Predicted effects of mutations in a two-helix minibinder against a malonate decarboxylase holo-[acyl-carrier-protein] synthase

Target, malonate decarboxylase holo-[acyl-carrier-protein] synthase from Anaerotruncus rubiinfantis: MNFCRHDLLFLTEQGRKTAWENRFIPNTEDREPWEQFSNIPAIFRTQRTKTPADWVDVGFSYPLRRNGARYRIAASVPRMEVIRRITPWEISALVQSGGMPALILAWTLQETAASMGIRIGFFGSAALQIVTGEAYLHPDSDLDLLLDRAPPQQLQAYLKLTQIAERRMRGRTDIELHIGNGQFIKLKELFQEQKTILVKSSQGPTLVSRRRILESLDATDIK
Starting binder, 64 residues: MDEDREELERMLREILNLATFIIEIMKDGDDDEFRKYVSKLRKRLVRKIVDFFRVIKEVFRKER

No binding was measured for any design described here; structures and effects alike are computed. The modelled site on the target was formed by helical residues between Ile104 and Met116 and between Gln154 and Met169, with a loop at Gln96–Gly98. It combined a nonpolar strip (Leu161, Ile164, Ala165), an exposed aromatic residue (Trp107) and charged residues of both signs (Glu111, Lys160, Arg167, Arg168). In the starting binder, helix 1 ran from Arg10 and Glu14, near the target loop and Trp107, to Phe21 and Ile25 on the nonpolar strip. Helix 2 placed Phe34 on target Lys160 and Leu161, and Arg44 and Lys48 beside target Glu111. Each candidate below was built from the best design so far and compared with it.

1. For Glu24→Asp + Lys48→His, the model expected binding to rise. On helix 2, Lys48 had packed on target Trp107 and Glu111 and formed a salt bridge with Glu111; His48 kept both neighbors and hydrogen-bonded to Glu111. On helix 1, Asp24 sat back from target Ile164 and Arg168, which Glu24 had packed against. An aromatic ring beside Trp107 may have suited the site, but the two mutations were not separated. Both were carried forward.

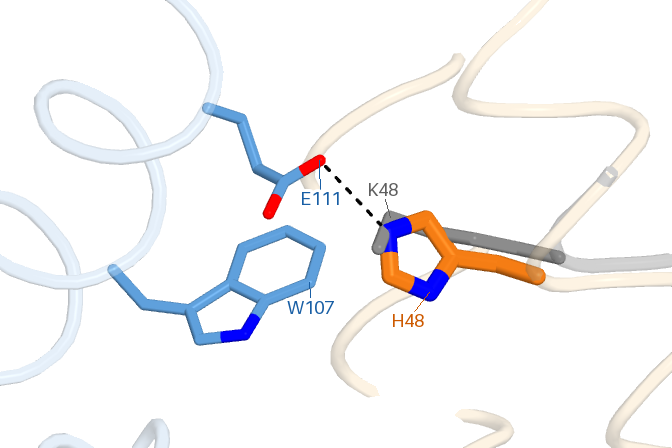
Close-up of Lys48→His with target residues Trp107 and Glu111; the old side chain is gray, the new one orange and the target's residues blue. Only one of the repeated predictions is pictured each time, with dashes for its possible hydrogen bonds; the text follows the consensus of the predictions, so the two can differ.

2. Once Asp28→Glu + Lys40→Glu was made, the binder was predicted to grip the target more tightly than the best design so far. Near the end of helix 1, Glu28 preserved what Asp28 had done, packing on target Ile164 and forming a salt bridge with Arg167. On helix 2, residue 40 packed on target Ser115 before and after, despite its reversal of charge. The contacts therefore do not explain the gain. Both mutations were carried forward.

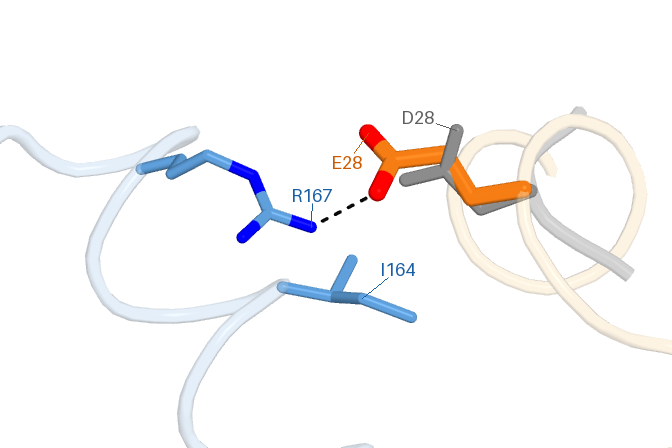
Close-up of Asp28→Glu with target residues Ile164 and Arg167.

3. Asn17→Ala + Thr20→Asn + Asp24→Tyr + Tyr37→Phe rendered the binder, by prediction, less potent at binding the target. On helix 1, Ala17 lost the hydrogen bond of Asn17 to target Thr108, and Asn20 lost both the hydrogen bond and the packing of Thr20 on Arg168. Tyr24 packed on Arg168, while Phe37 on helix 2 stayed on target Met116. One likely cost was the removal of a negative charge at position 24, close to the positive Arg168. The best design so far was kept.

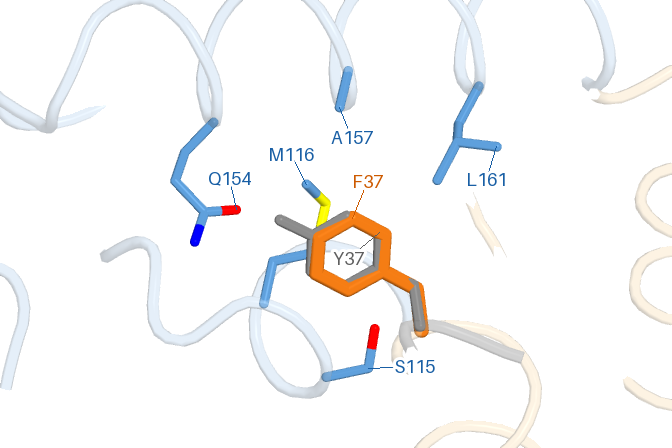
Close-up of Tyr37→Phe with target residues Ser115, Met116, Gln154, Ala157 and Leu161.

4. For Arg10→Gln + Phe21→Gly, the model expected binding to fall sharply, and it could not place the binder with confidence. In the best design so far, Arg10 packed on target Gln96, and Phe21, in the middle of helix 1, covered target Thr108, Leu161, Ile164 and Ala165. Gly has no side chain with which to cover that largely nonpolar surface, which probably contributed, although Arg10→Gln was changed too. Neither mutation was kept.

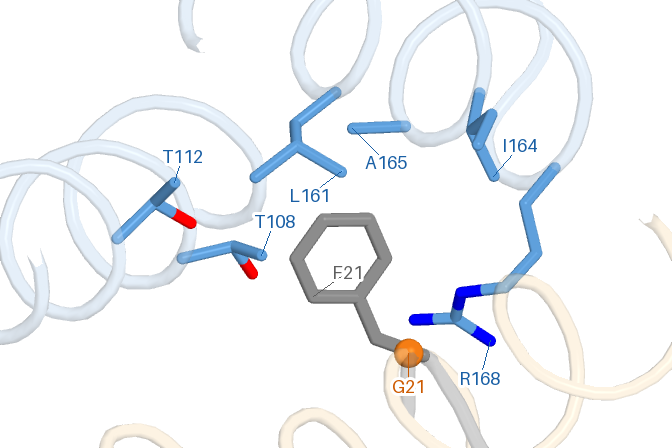
Close-up of Phe21→Gly, with the variant laid onto the earlier design's pose, and target residues Thr108, Thr112, Leu161, Ile164, Ala165 and Arg168.

5. Once Asn17→Thr + Glu33→Asp was made, the binder was predicted to grip the target about as tightly as the best design so far. Thr17 exchanged the hydrogen bond to target Thr108 for packing on Trp107, and nearby Thr20 lost its hydrogen bond to Arg168. Residue 33, at the start of helix 2, had no steady target contact in either form. The new packing on Trp107 may have offset the lost hydrogen bonds. The best design so far was retained.

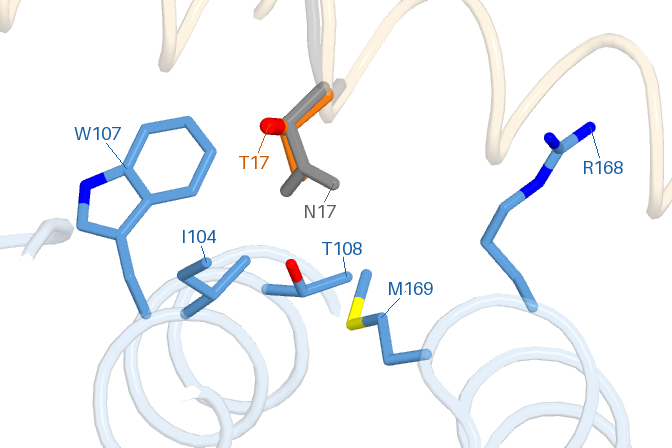
Close-up of Asn17→Thr with target residues Ile104, Trp107, Thr108, Arg168 and Met169.

6. Glu14→His + Glu40→Gly rendered the binder, by prediction, less potent at binding the target. His14 reproduced the contacts of Glu14: a side-chain hydrogen bond to the backbone of target Ser97, and packing on Ser97 and Trp107. On helix 2, Gly40 nearly lost touch with target Ser115, and Arg44 no longer packed on Ala114, though Tyr37 gained packing on Ala157. The missing side chain at position 40 is a plausible cause, but His14 cannot be excluded. The mutations were dropped.

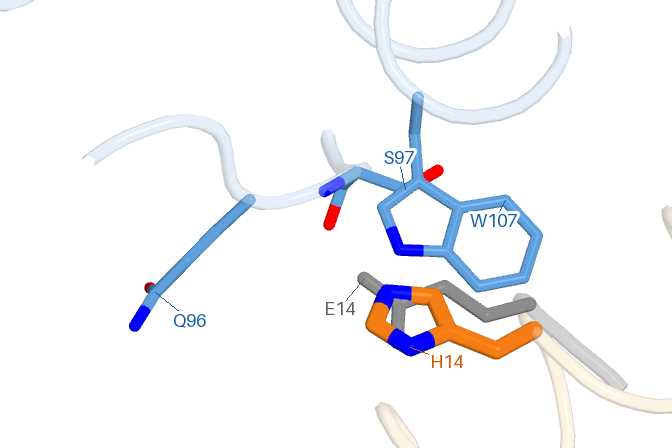
Close-up of Glu14→His with target residues Gln96, Ser97 and Trp107.

7. For Thr20→Gly + Phe21→His + Gly29→Val + Tyr37→Trp, the model expected binding to fall sharply. The binder settled in a different pose: His21 packed on target Ile197, Leu198 and Leu207, and Trp37 on Gln203, Gly204 and Pro205. Gly20 had no steady target contact, and Val29, in the loop between the helices, only grazed target Arg45. The more polar His may have suited the original nonpolar strip less well than Phe21, but four mutations were made together. None was kept.

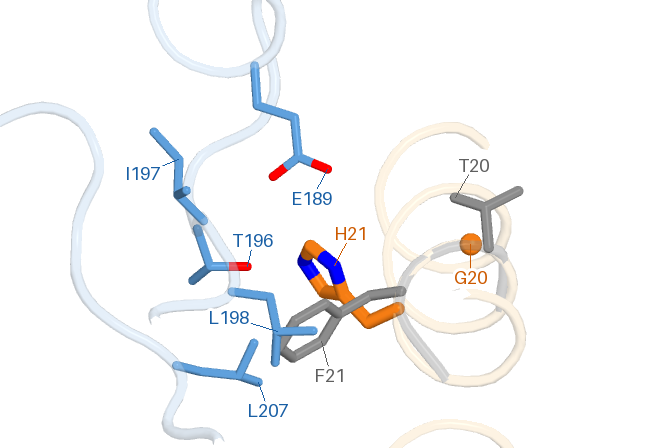
Close-up of Phe21→His and Thr20→Gly, with the old binder laid onto the new pose, and target residues Glu189, Thr196, Ile197, Leu198 and Leu207.

8. Once Asp24→Leu + Arg44→Tyr was made, the binder was predicted to grip the target far more loosely than the best design so far, with no reliable placement. Before the change, Arg44 on helix 2 formed a salt bridge with target Glu111 and packed on Ala114 and Ser115, while Asp24 lay near Ile164 and Arg168. Tyr44 cannot replace the positive charge opposite Glu111, a likely part of the loss, although Leu24 also removed a negative charge near Arg168. The best design so far stood.

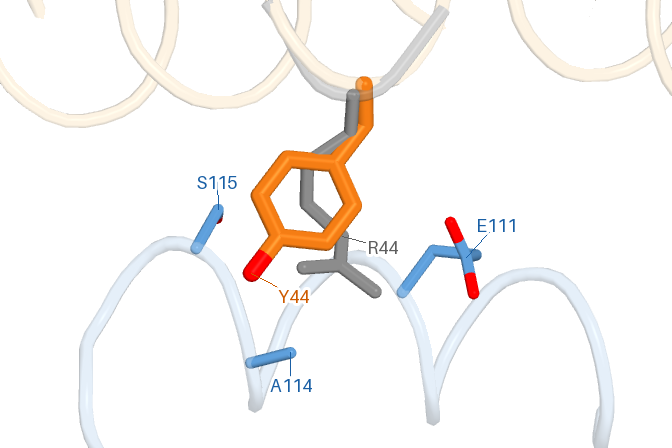
Close-up of Arg44→Tyr with target residues Glu111, Ala114 and Ser115.

9. Glu14→Asp + Phe34→Asp rendered the binder, by prediction, neither more nor less potent at binding the target. Asp14 kept a hydrogen bond to target Ser97 and packing on Trp107. At the start of helix 2, Asp34 gave up the packing of Phe34 on Leu161 and only brushed Lys160, while Tyr37 gained packing on Ala157. That gain may have compensated in part, but the contacts do not settle why so large a change at position 34 was tolerated. Neither mutation was carried forward.

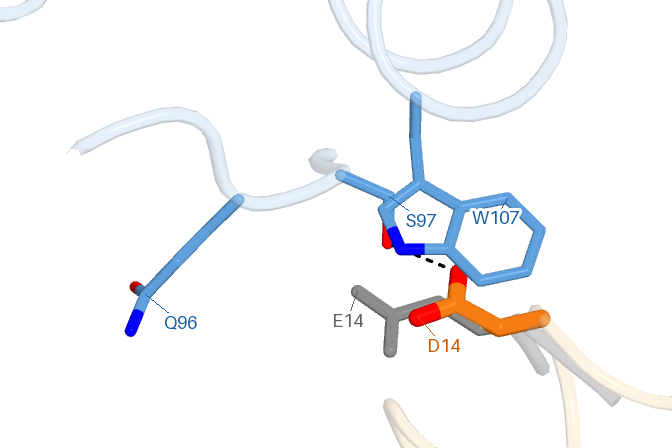
Close-up of Glu14→Asp with target residues Gln96, Ser97 and Trp107.

10. For Asn17→Ala + Phe34→Tyr + Leu41→Met + Lys43→Arg, the model expected binding to hold. Tyr34 kept Lys160 and Leu161 of the target and added Ala157. Met41, midway along helix 2, packed on target Thr112 in place of Glu111 and Ser115. Ala17 lost the hydrogen bond to Thr108, Thr20 lost its own to Arg168, and residue 43 made no steady contact in either form. Gains and losses appear to have balanced. The best design so far remained in place.

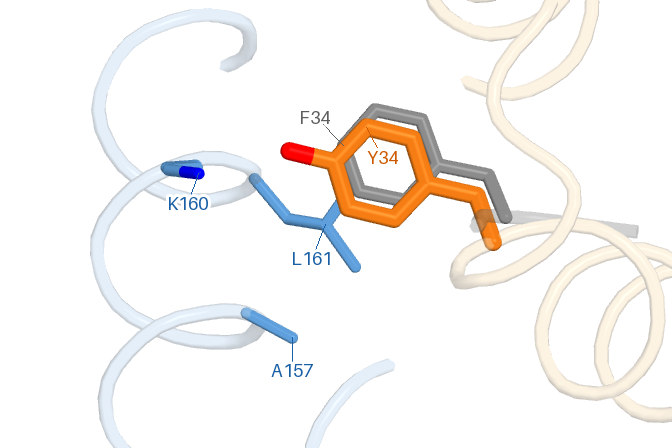
Close-up of Phe34→Tyr with target residues Ala157, Lys160 and Leu161.

11. Once Glu14→Asp + Thr20→Gly + Asp31→Val + Leu41→Met was made, the binder was predicted to grip the target more tightly than the best design so far. Asp14 hydrogen-bonded to target Ser97 and packed on Trp107. Gly20 lost the side-chain contacts of Thr20 but hydrogen-bonded to Arg168 through its own backbone. Met41 shifted to target Thr112, Asn17 gained packing on Met169, and residue 31 touched nothing steadily in either form. The contacts do not show which mutation mattered. All four were carried forward.

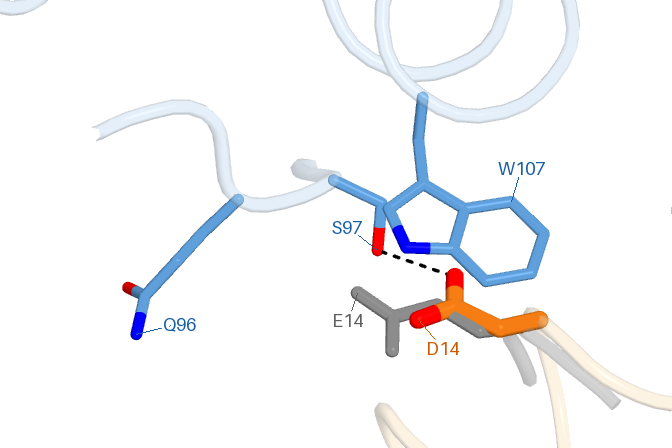
Close-up of Glu14→Asp with target residues Gln96, Ser97 and Trp107.

12. Asn17→Ala + Phe21→Leu rendered the binder, by prediction, less potent at binding the target. Leu21 still packed on target Ile164 and Ala165 but lost Thr108 and Leu161. Ala17 lost the packing of Asn17 on Met169, and Arg10 gained packing on Gly98. Two smaller side chains probably covered less of the target, though their shares in the loss are unknown. The best design so far was kept.

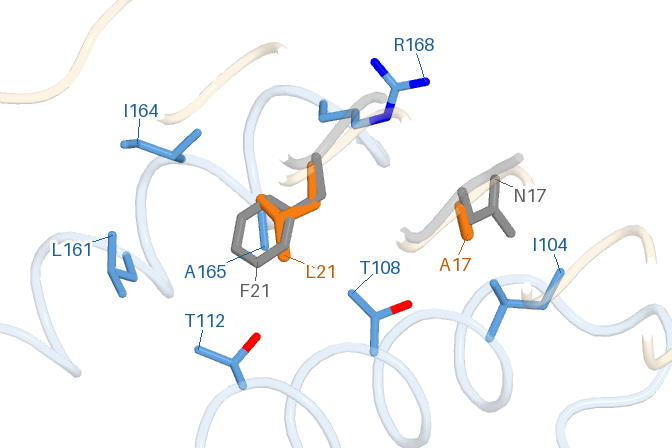
Close-up of Phe21→Leu and Asn17→Ala with target residues Ile104, Thr108, Thr112, Leu161, Ile164, Ala165 and Arg168.

13. For Asp14→Glu + Phe34→Tyr, the model expected binding to fall. Glu14 returned to a side-chain hydrogen bond with the backbone of target Ser97, and packed on Ser97 and Trp107. Tyr34 kept all the packing of Phe34 on Ala157, Lys160 and Leu161, while Asn17 lost its packing on Met169. These small differences do not clearly explain the loss. Neither mutation was carried forward.

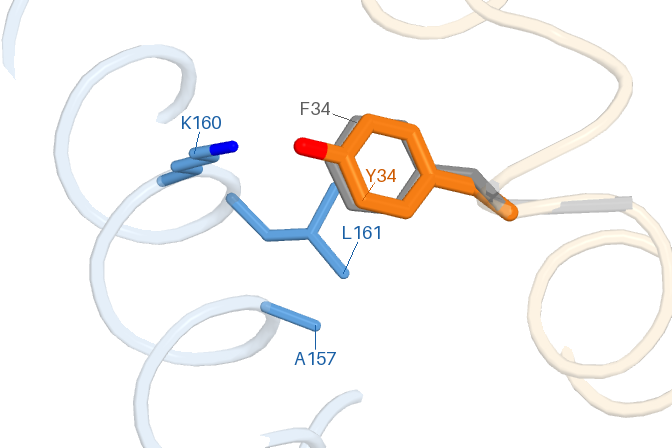
Close-up of Phe34→Tyr with target residues Ala157, Lys160 and Leu161.

14. Once Asn17→Ala + Phe34→Tyr was made, the binder was predicted to grip the target more loosely than the best design so far. Tyr34 again matched the packing of Phe34. Ala17 made only marginal contact with target Ile104, Thr108, Arg168 and Met169, and packing on Thr112 passed from Met41 to Phe21. The shorter Ala side chain probably gave up useful packing on Met169, but Tyr34 may have contributed. The mutations were dropped.

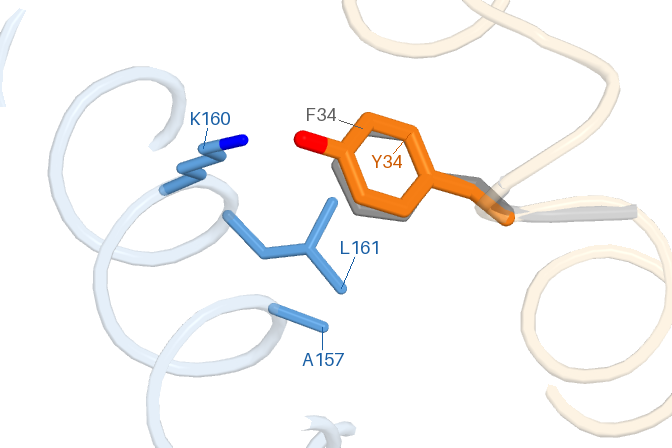
Close-up of Phe34→Tyr with target residues Ala157, Lys160 and Leu161.

15. Asp14→Phe + Phe34→Leu + Met41→Leu + Arg44→Val rendered the binder, by prediction, less potent at binding the target. Phe14 packed on target Trp107, Thr108 and Glu111 but lost the hydrogen bond to Ser97. Leu34 lost Lys160, and Leu41 stayed on Thr112. Val44 still packed on Glu111 but lost the salt bridge, along with packing on Ala114 and Ser115. The lost charge pairing probably weighed against the added nonpolar contact. The best design so far was retained.

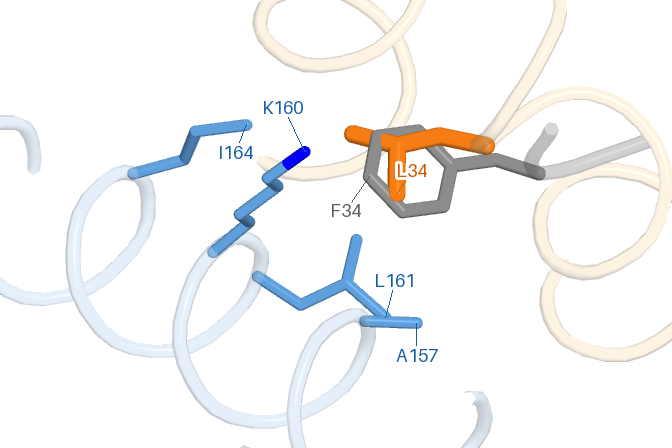
Close-up of Phe34→Leu with target residues Ala157, Lys160, Leu161 and Ile164.

16. For Asp14→Ala + Met41→Lys, the model expected binding to fall sharply. Ala14 still packed on target Trp107 but could not hydrogen-bond to Ser97 through its side chain. Lys41 packed on and hydrogen-bonded to Thr112, and Asn17 gained hydrogen bonds to Thr108 and Arg168 while losing Met169. Placing a charge where Leu and Met had been nonpolar may have been costly despite these new bonds. Neither mutation was kept.

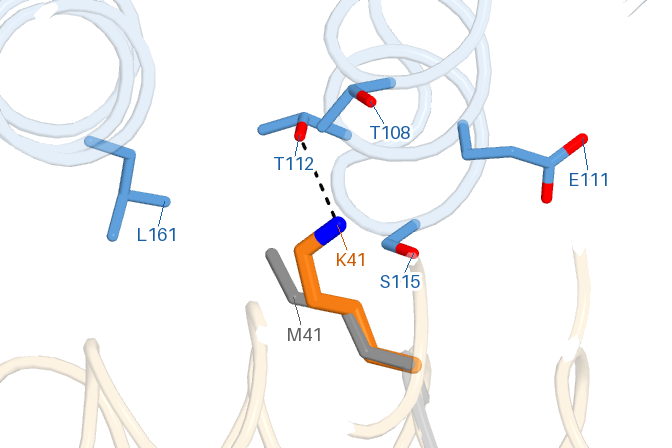
Close-up of Met41→Lys with target residues Thr108, Glu111, Thr112, Ser115 and Leu161.

The best design overall was candidate 11, which combined Glu14→Asp, Thr20→Gly, Glu24→Asp, Asp28→Glu, Asp31→Val, Lys40→Glu, Leu41→Met and Lys48→His. It was predicted to bind far more tightly than the starting binder, through a confidently modelled interface.

Sequence of the best design: MDEDREELERMLRDILNLAGFIIDIMKEGDVDEFRKYVSEMRKRLVRHIVDFFRVIKEVFRKER

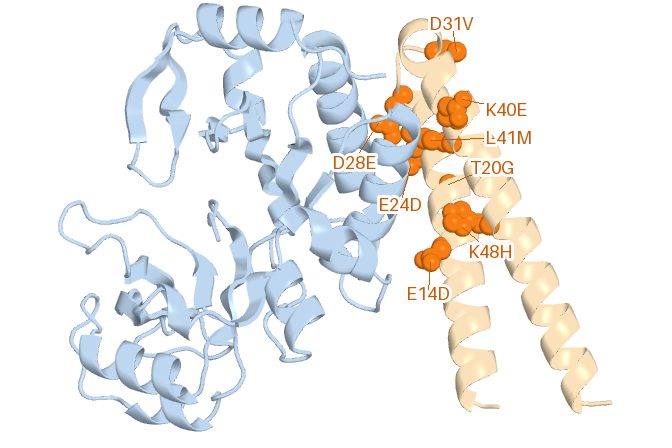
The whole final complex, with the target pale blue, the binder pale orange and the side chains that differ from the start shown as orange spheres.

What this target wants from a binder, as far as the predictions go, is a nonpolar center flanked by matched charges. At binder position 21 they favor Phe, which covers target Leu161, Ile164 and Ala165; Gly, His and Leu all appeared in weaker candidates, though never alone. Position 34 also favors a large aromatic side chain, but less firmly: Tyr and even Asp were tolerated in some combinations.

At position 44 the predictions favor Arg, paired with target Glu111; Tyr and Val came with losses. An acidic residue suits position 24, near Arg168, and position 28, paired with Arg167. At position 14, a short acid that reaches Ser97 beside Trp107 is favored, although Asp gave no gain in one combination. His at position 48 can serve both Trp107 and Glu111.

Asn17 is best left in place: Ala never accompanied a gain, though it and Thr were each tolerated once. Tyr37 is likewise best kept, since Phe and Trp appeared only in weaker candidates. Met at position 41 is reasonable and Lys is best avoided. Gly20 is acceptable only in context, as it appeared in both a stronger and a much weaker candidate. Most mutations were tested together, so these preferences remain provisional until each is tested singly and binding is measured.